An isoleucine on a short helix stood out in the binding site of this target, a fibrinogen C-terminal domain-containing protein from oysters (Ostreidae). Side chains from both a strand and a helix of the starting design, an 86-residue minibinder, converged on it. Every structure and binding outcome described here came from prediction, and none from measurement.

Target sequence: MSAINETEPNPDYVRIEIDQTANINDGCLACSIDDVCVTLSSTKVHCIRGNEILHHLLNQGTYEMRMDMEDFDNQTRYVKYSSFNVGDESRKYKVTLSGFSGNVGDCFTNSTIGRVINSMMFSTWDQDNDKINSNCAVNQKSGWWHRSCSCANPNGLYLAGETTGNVSGITYHPWRDMYYSLKSTRLMVRRVA

Starting binder: EDYILEMFKRNDGDKQINSIILYDADTGKKLIELVFVFNFKTKKLNGKLESEKGKILMKMKTSDREKRERAEYKMEKEFLKLMKKL

Structure prediction before any mutation:
Amino acid sequence: MSAINETEPNPDYVRIEIDQTANINDGCLACSIDDVCVTLSSTKVHCIRGNEILHHLLNQGTYEMRMDMEDFDNQTRYVKYSSFNVGDESRKYKVTLSGFSGNVGDCFTNSTIGRVINSMMFSTWDQDNDKINSNCAVNQKSGWWHRSCSCANPNGLYLAGETTGNVSGITYHPWRDMYYSLKSTRLMVRRVA
Amino acid sequence: EDYILEMFKRNDGDKQINSIILYDADTGKKLIELVFVFNFKTKKLNGKLESEKGKILMKMKTSDREKRERAEYKMEKEFLKLMKKL
Repeated sequence: MSAINETEPNPDYVRIEIDQTANINDGCLACSIDDVCVTLSSTKVHCIRGNEILHHLLNQGTYEMRMDMEDFDNQTRYVKYSSFNVGDESRKYKVTLSGFSGNVGDCFTNSTIGRVINSMMFSTWDQDNDKINSNCAVNQKSGWWHRSCSCANPNGLYLAGETTGNVSGITYHPWRDMYYSLKSTRLMVRRVA
Repeated sequence: EDYILEMFKRNDGDKQINSIILYDADTGKKLIELVFVFNFKTKKLNGKLESEKGKILMKMKTSDREKRERAEYKMEKEFLKLMKKL
């Protein structure tokens, strides 16, 4: 097991109210006052979902990425990529990765169903950067590097195991297909050069 | 300085836990920890950002979708600011 604290006690939830002085009457969703705000029929909001944190760190060197997954039968699978990079906001956080290994099939650089993330820009519900006309981020309920749409949906909805025709779960096609929502995903990056 | 960045998502009953944690790669010590817990029944999100030595820098609780997304964004920005100071 890793040196990171894996055995988890019950989470300690501390509740306080949000500071109301930051509550501006803004019709735009989720993002800071400085973000572009558009109408409901043509929404465009820049939101950070960890991608700026990733970009800042990954730009400092050569990083490997590992993603661990767990299902509801306590089985685990992992994938690794010896090279992993995410561009800045002006490049829409375009991802590049290579050097696959793992104990389950590749979904990010080469897969039997395609829909890999390599070289894709990041899509959100309000910013469609995928390869098809419809918005994959809306259809699969996740911010992700969608293509036409995705081989994996690690940021998907918690649907807890088998789903009936619903592809919006936390999925990884080569393992449990697109109709099984996983218990957990863990993405880790570390410097290798 | 070498770091490990961990992004963790776990579903546990009626709750989803999302965390972003920066570790010192040499010591394994948590340097910055951001945790969100969403309860699917109450629709309530709880969040906490802690710095090195466990100092709590930000907390939030809300059941409003727009406030959730805004609060998540603010706390991730603060995470980035702390990381840049390292």

That isoleucine was target Ile53. The binder's first strand paired with the target strand running through Lys183 to Val189, while binder Tyr3, Leu5 and Met7 covered the patch formed by target Gly50, Ile53, Leu54 and Leu57. The end of the binder's helix lay across target Ile53 and His56. Each variant was compared with its parent, the best design up to that point. The modelled pose shifted with every edit, so the explanations offered are inferences.

## Position 69: methionine

Changing Glu69 to Met in the binder's helix brought a predicted gain. The glutamate had rested against target Ala30, whereas the methionine met target Cys28 and Cys31. A flexible, uncharged thioether probably suited this nonpolar stretch better than a carboxylate, which is costly to withdraw from water. This variant became the parent.

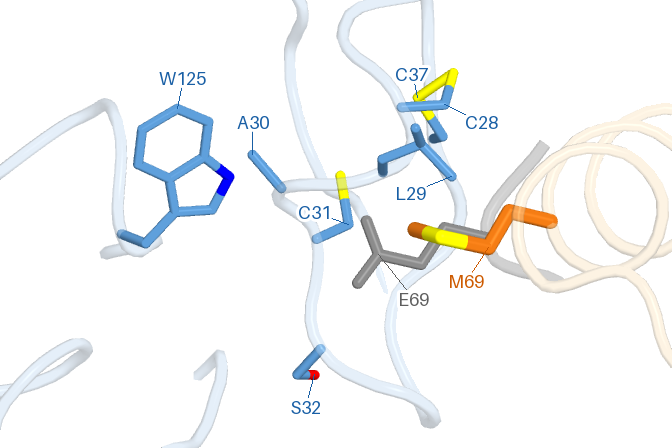
Binder Glu69 (gray) to Met (orange), with target residues in blue, including Cys28, Ala30 and Cys31. Dashes in these pictures mark polar contacts in a single prediction; the text counts only contacts that most of the models share.

## Position 73: methionine

Tyr73 to Met, one helical turn farther on, was disfavored by the calculation. Contact moved from target Cys37 to Val36 and Val38. Elsewhere, binder Arg10 lost its salt bridge to target Glu70, binder Asn11 its backbone pairing with target Lys183, and binder Phe40 its contact with target Tyr158. The ring may have helped maintain a pose that supported these interactions, and Tyr73 was kept.

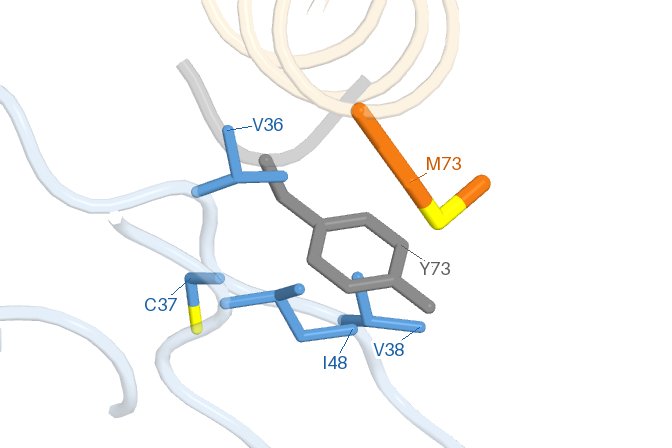
Binder Tyr73 to Met, with target Val36, Cys37, Val38 and Ile48.

## Position 76: tyrosine

Predicted binding was weaker with Glu76 to Tyr, also in the helix. The glutamate had only grazed target Gly50 and Ile53, and the tyrosine merely brushed Ile53. Binder Met7 gained contact with target Leu187 but left Gly50, and binder Leu5 drew away from target Leu54. The bulky ring apparently disturbed the strand's packing while adding little of its own.

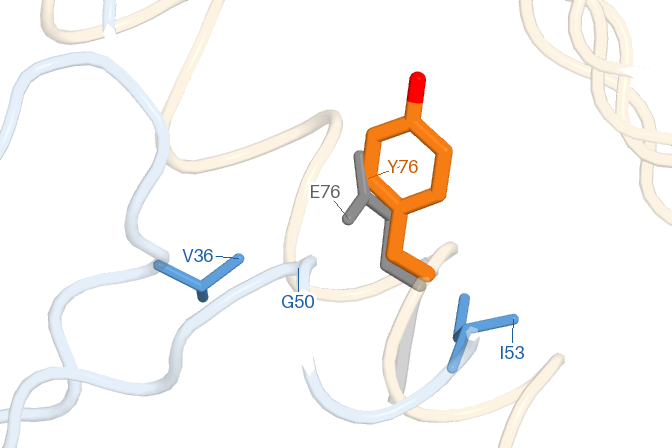
Binder Glu76 to Tyr, with target Val36, Gly50 and Ile53.

## Position 76: serine

Glu76 to Ser came out about level with the parent. The serine settled against target Val36, while the salt bridge from binder Arg10 to target Glu70 disappeared. Since the charge could be removed at no clear cost, bulk was the likelier problem with tyrosine. The parent retained Glu76.

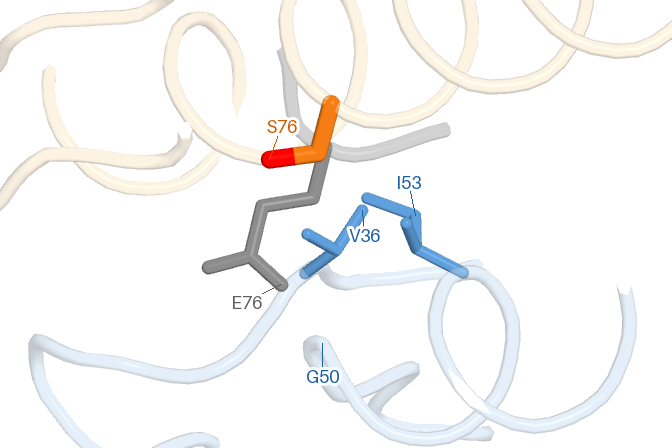
Binder Glu76 to Ser, with target Val36, Gly50 and Ile53.

## Position 73: tryptophan

Tyr73 to Trp left predicted binding essentially unchanged and was not adopted. The indole gave up the tyrosine's contact with target Cys37 and only skimmed target His46. However, binder Glu72 and Glu76 formed salt bridges with target Arg49, and Glu76 also hydrogen-bonded to the backbone of target Gly50. These polar gains may have offset the lost packing.

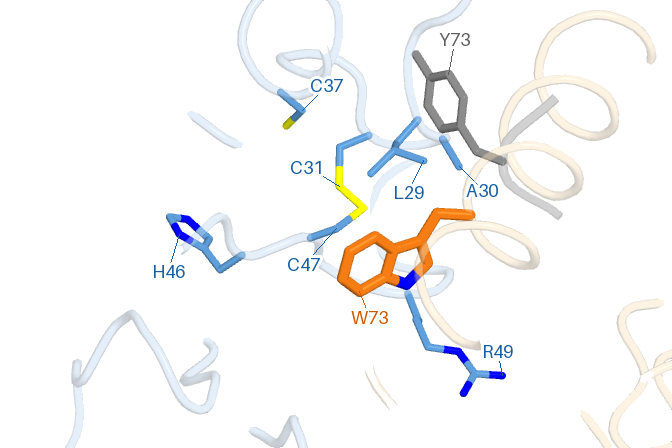
Binder Tyr73 to Trp, with target residues including Cys37, His46 and Arg49.

## Position 72: lysine

Glu72 to Lys, a charge reversal on the helix, was inferior by the score. The glutamate had no consistent partner in the parent, and the lysine scarcely reached target Val36. Binder Leu80 also lost contact with target Glu52. A positive charge may have been unwelcome at a position able to approach target Arg49.

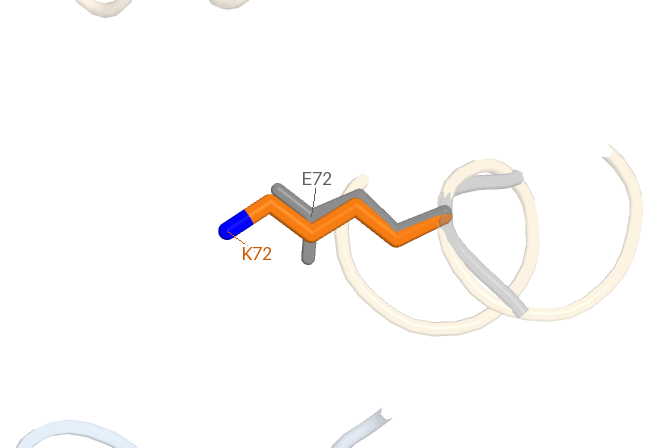
Binder Glu72 to Lys, with the old binder superimposed on the new pose and no target residue near enough to show.

## Position 59: tyrosine

In the binder's fifth strand, Lys59 to Tyr produced a predicted loss. Where the lysine had made no lasting contact, the tyrosine lay against target Ile4 and Glu6, and binder Glu76 gained a salt bridge to target Arg49. The added contacts did not explain the loss.

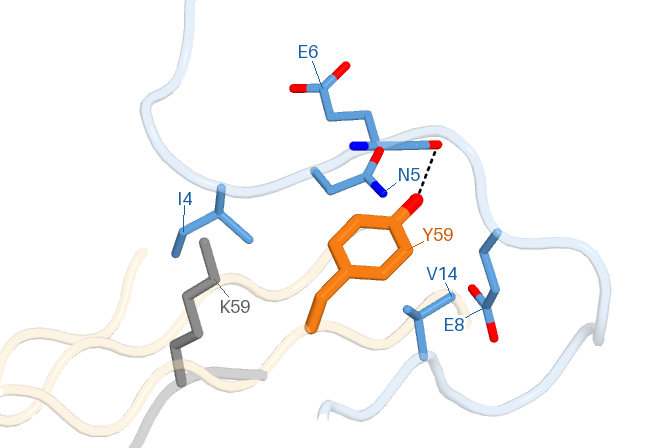
Binder Lys59 to Tyr, with the old binder superimposed on the new pose and target residues including Ile4 and Glu6.

## Position 22: methionine

Leu22 to Met, in the second strand, caused a large predicted loss. The methionine pressed against target Leu57, which the leucine had only brushed, but binder Tyr3 lost its hold on that same residue. Binder Arg10 and Asn11 also lost, respectively, the salt bridge to target Glu70 and the backbone pairing with target Lys183. The longer side chain may have competed with Tyr3 and unsettled the first strand.

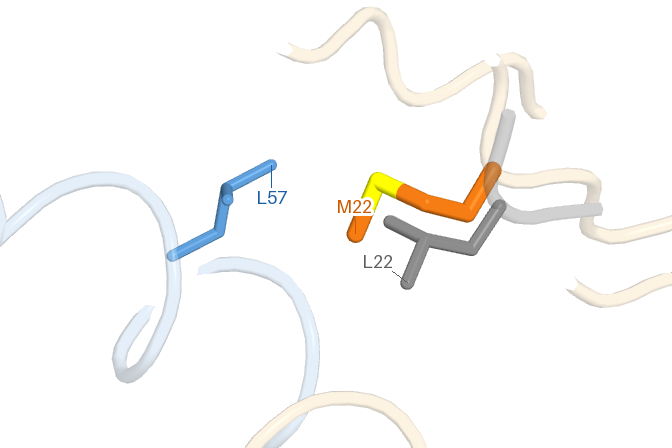
Binder Leu22 to Met, with target Leu57.

## Position 74: glutamine

The calculation was largely indifferent to Lys74 to Gln. Neither side chain at this helical position engaged the target consistently, which fitted the outcome. The parent still carried Met69 as its only edit.

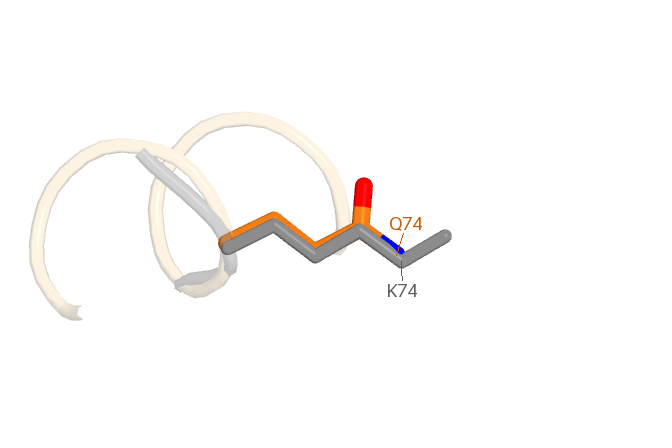
Binder Lys74 to Gln, with the old binder superimposed on the new pose and no target residue near enough to show.

## Position 7: phenylalanine

Met7 to Phe, in the first strand, was favored by the calculation. The phenylalanine preserved the contacts with target Gly50 and Leu54 and the backbone hydrogen bond to target Leu187, and it now packed against Leu187 as well. Binder Glu76 gained a hydrogen bond to the backbone of target Gly50. The broad, rigid ring probably filled the hydrophobic space between the target's helix and strand more completely. Phe7 joined Met69 in the new parent.

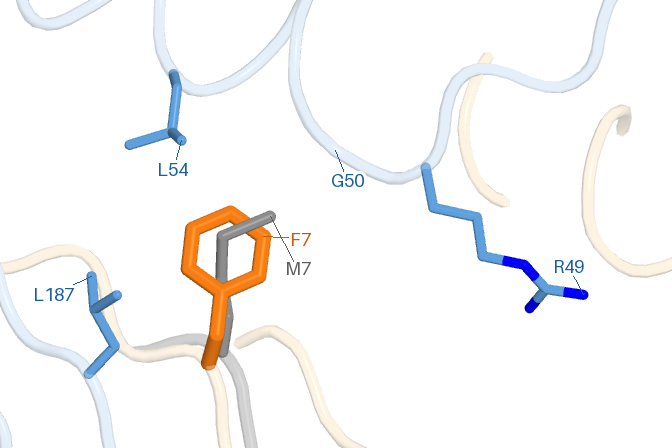
Binder Met7 to Phe, with target Arg49, Gly50, Leu54 and Leu187.

## Position 83: leucine

Near the end of the helix, Met83 to Leu gave neither a clear predicted gain nor a loss. The leucine kept contact with target His56 but not Ile53, and the hydrogen bond from binder Glu76 to target Gly50 lapsed. Other binder side chains perhaps covered Ile53 well enough. Met83 stayed in the parent.

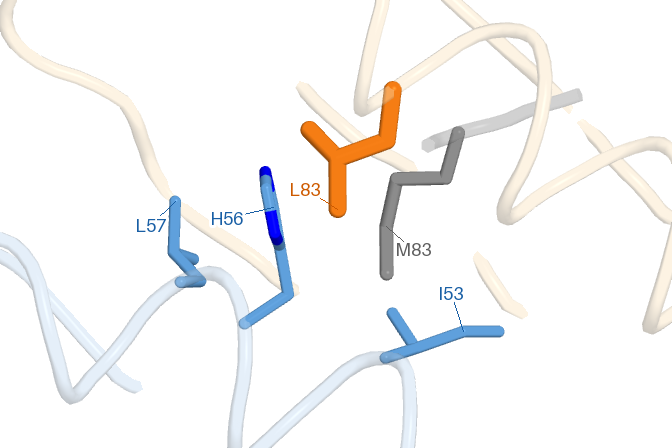
Binder Met83 to Leu, with target Ile53, His56 and Leu57.

## Position 60: glutamate

Predicted binding was far weaker after Met60 to Glu in the fifth strand. Neither residue had a regular partner on the target, and binder Met83 even gained contact with target Leu57, so the interface offered no explanation. One possibility is that the methionine supported the binder's own fold in a way that a charged residue could not.

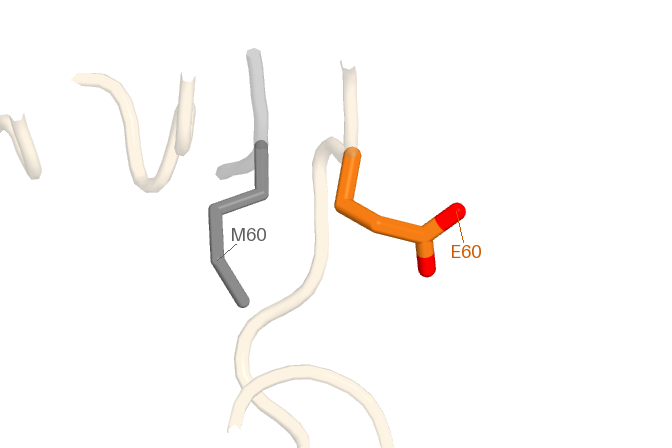
Binder Met60 to Glu, with no target residue near enough to show.

## Position 4: tyrosine

The calculation disfavored Ile4 to Tyr in the first strand. The isoleucine had lightly touched target Met188, Val189 and Arg190. The tyrosine leaned more firmly on Arg190, and binder Met83 reached target Leu57. These contacts left the loss unexplained, although a beta-branched residue may have better suited the paired strand.

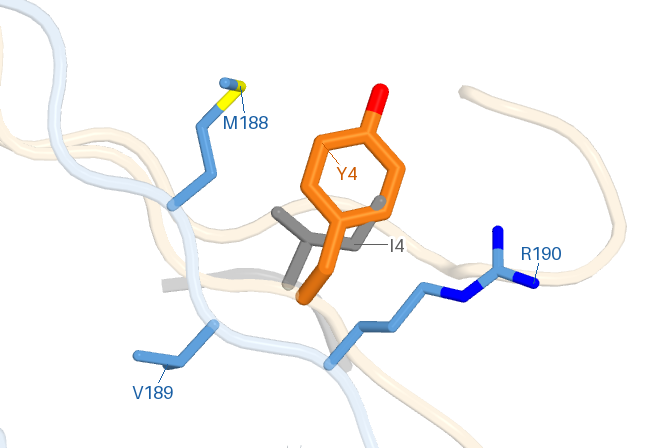
Binder Ile4 to Tyr, with target Met188, Val189 and Arg190.

## Position 7: leucine

Phe7 to Leu proved inferior by the score. Leucine retained the contact with target Leu54 and the backbone bond to target Leu187, but it no longer packed against Gly50 or Leu187. New contacts from binder Ile20 to target Ile53 and from binder Lys59 to target Glu6 apparently did not compensate. Like methionine, leucine seemed to fill the space less fully than the ring, and Phe7 remained.

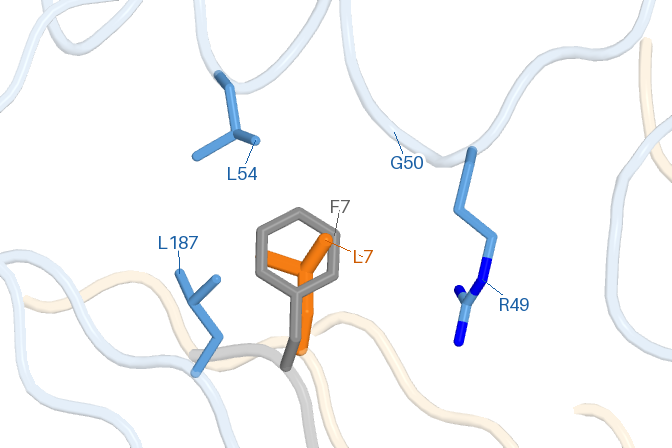
Binder Phe7 to Leu, with target Arg49, Gly50, Leu54 and Leu187.

## Position 20: valine

A predicted loss followed Ile20 to Val in the second strand. The isoleucine's glancing contacts with target Gly50 and Ile53 vanished, as did the hydrogen bond from binder Glu76 to the backbone of target Gly50. Its extra carbon may have helped seal the edge of the hydrophobic patch.

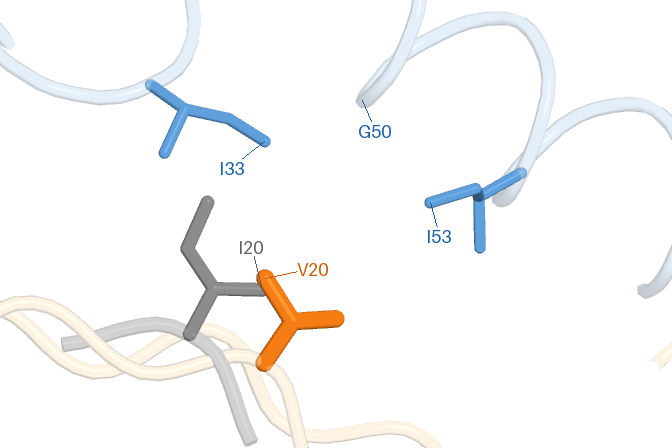
Binder Ile20 to Val, with target Ile33, Gly50 and Ile53.

## Position 55: tyrosine

Lys55 to Tyr, in the fifth strand, weakened predicted binding. The lysine had no persistent contact, whereas the tyrosine lay against target Tyr13 and paired its backbone with target Val14. Binder Lys67 also met target Gln20. As at position 59, the new peripheral contacts did not account for the outcome.

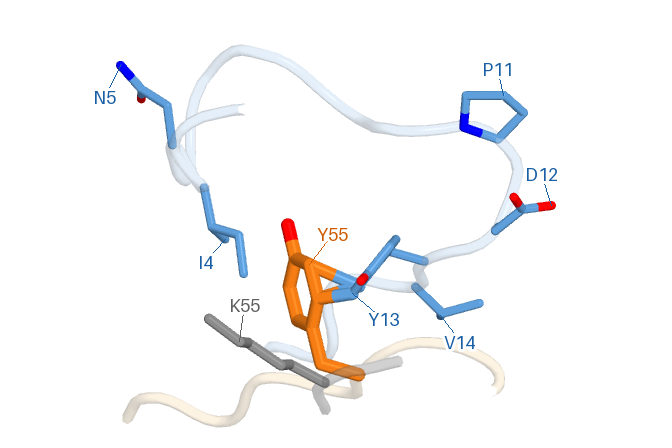
Binder Lys55 to Tyr, with target residues including Tyr13 and Val14.

## What the predictions favored

The best design combined Glu69 to Met with Met7 to Phe. It was far superior to the start by the score, and its interface was predicted with confidence.

Final binder: EDYILEFFKRNDGDKQINSIILYDADTGKKLIELVFVFNFKTKKLNGKLESEKGKILMKMKTSDREKRMRAEYKMEKEFLKLMKKL

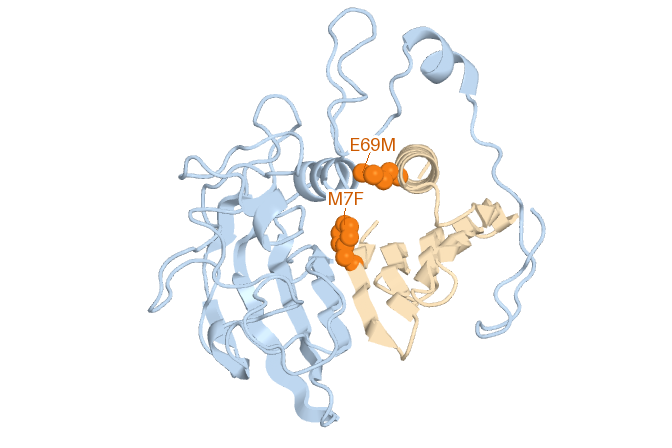
The final complex, with the target in pale blue, the binder in pale orange and the edited side chains, Phe7 and Met69, as orange spheres.

The predictions favored a binder built around a paired strand, with binder Leu5, Phe7, Lys9 and Asn11 bonding backbone to backbone with target Val189, Leu187, Thr185 and Lys183. Hydrophobic side chains at binder positions 3, 5 and 7 covered the adjoining target helix, and an aromatic ring was the best choice tried at 7. Binder Glu6 and Arg10 complemented the charges of target Arg186 and Glu70, and binder Asn11, Gly13 and Phe40 gathered around target Tyr158, though none of these was edited.

On the binder's helix, the calculation preferred nonpolar methionine to glutamate at 69, beside target Cys31. Acidic residues at 72 and 76 met target Arg49, with serine tolerated at 76, and hydrophobic residues at 79, 80 and 83 covered target Ile53 and His56. By the same predictions, the changes to avoid were lysine at 72, methionine in place of a ring at 73, valine at 20, and tyrosine at 4, 55, 59 or 76. Above all, the predictions favored keeping binder Leu22 and Met60, whose replacements brought the largest losses although the original residues made little or no contact with the target.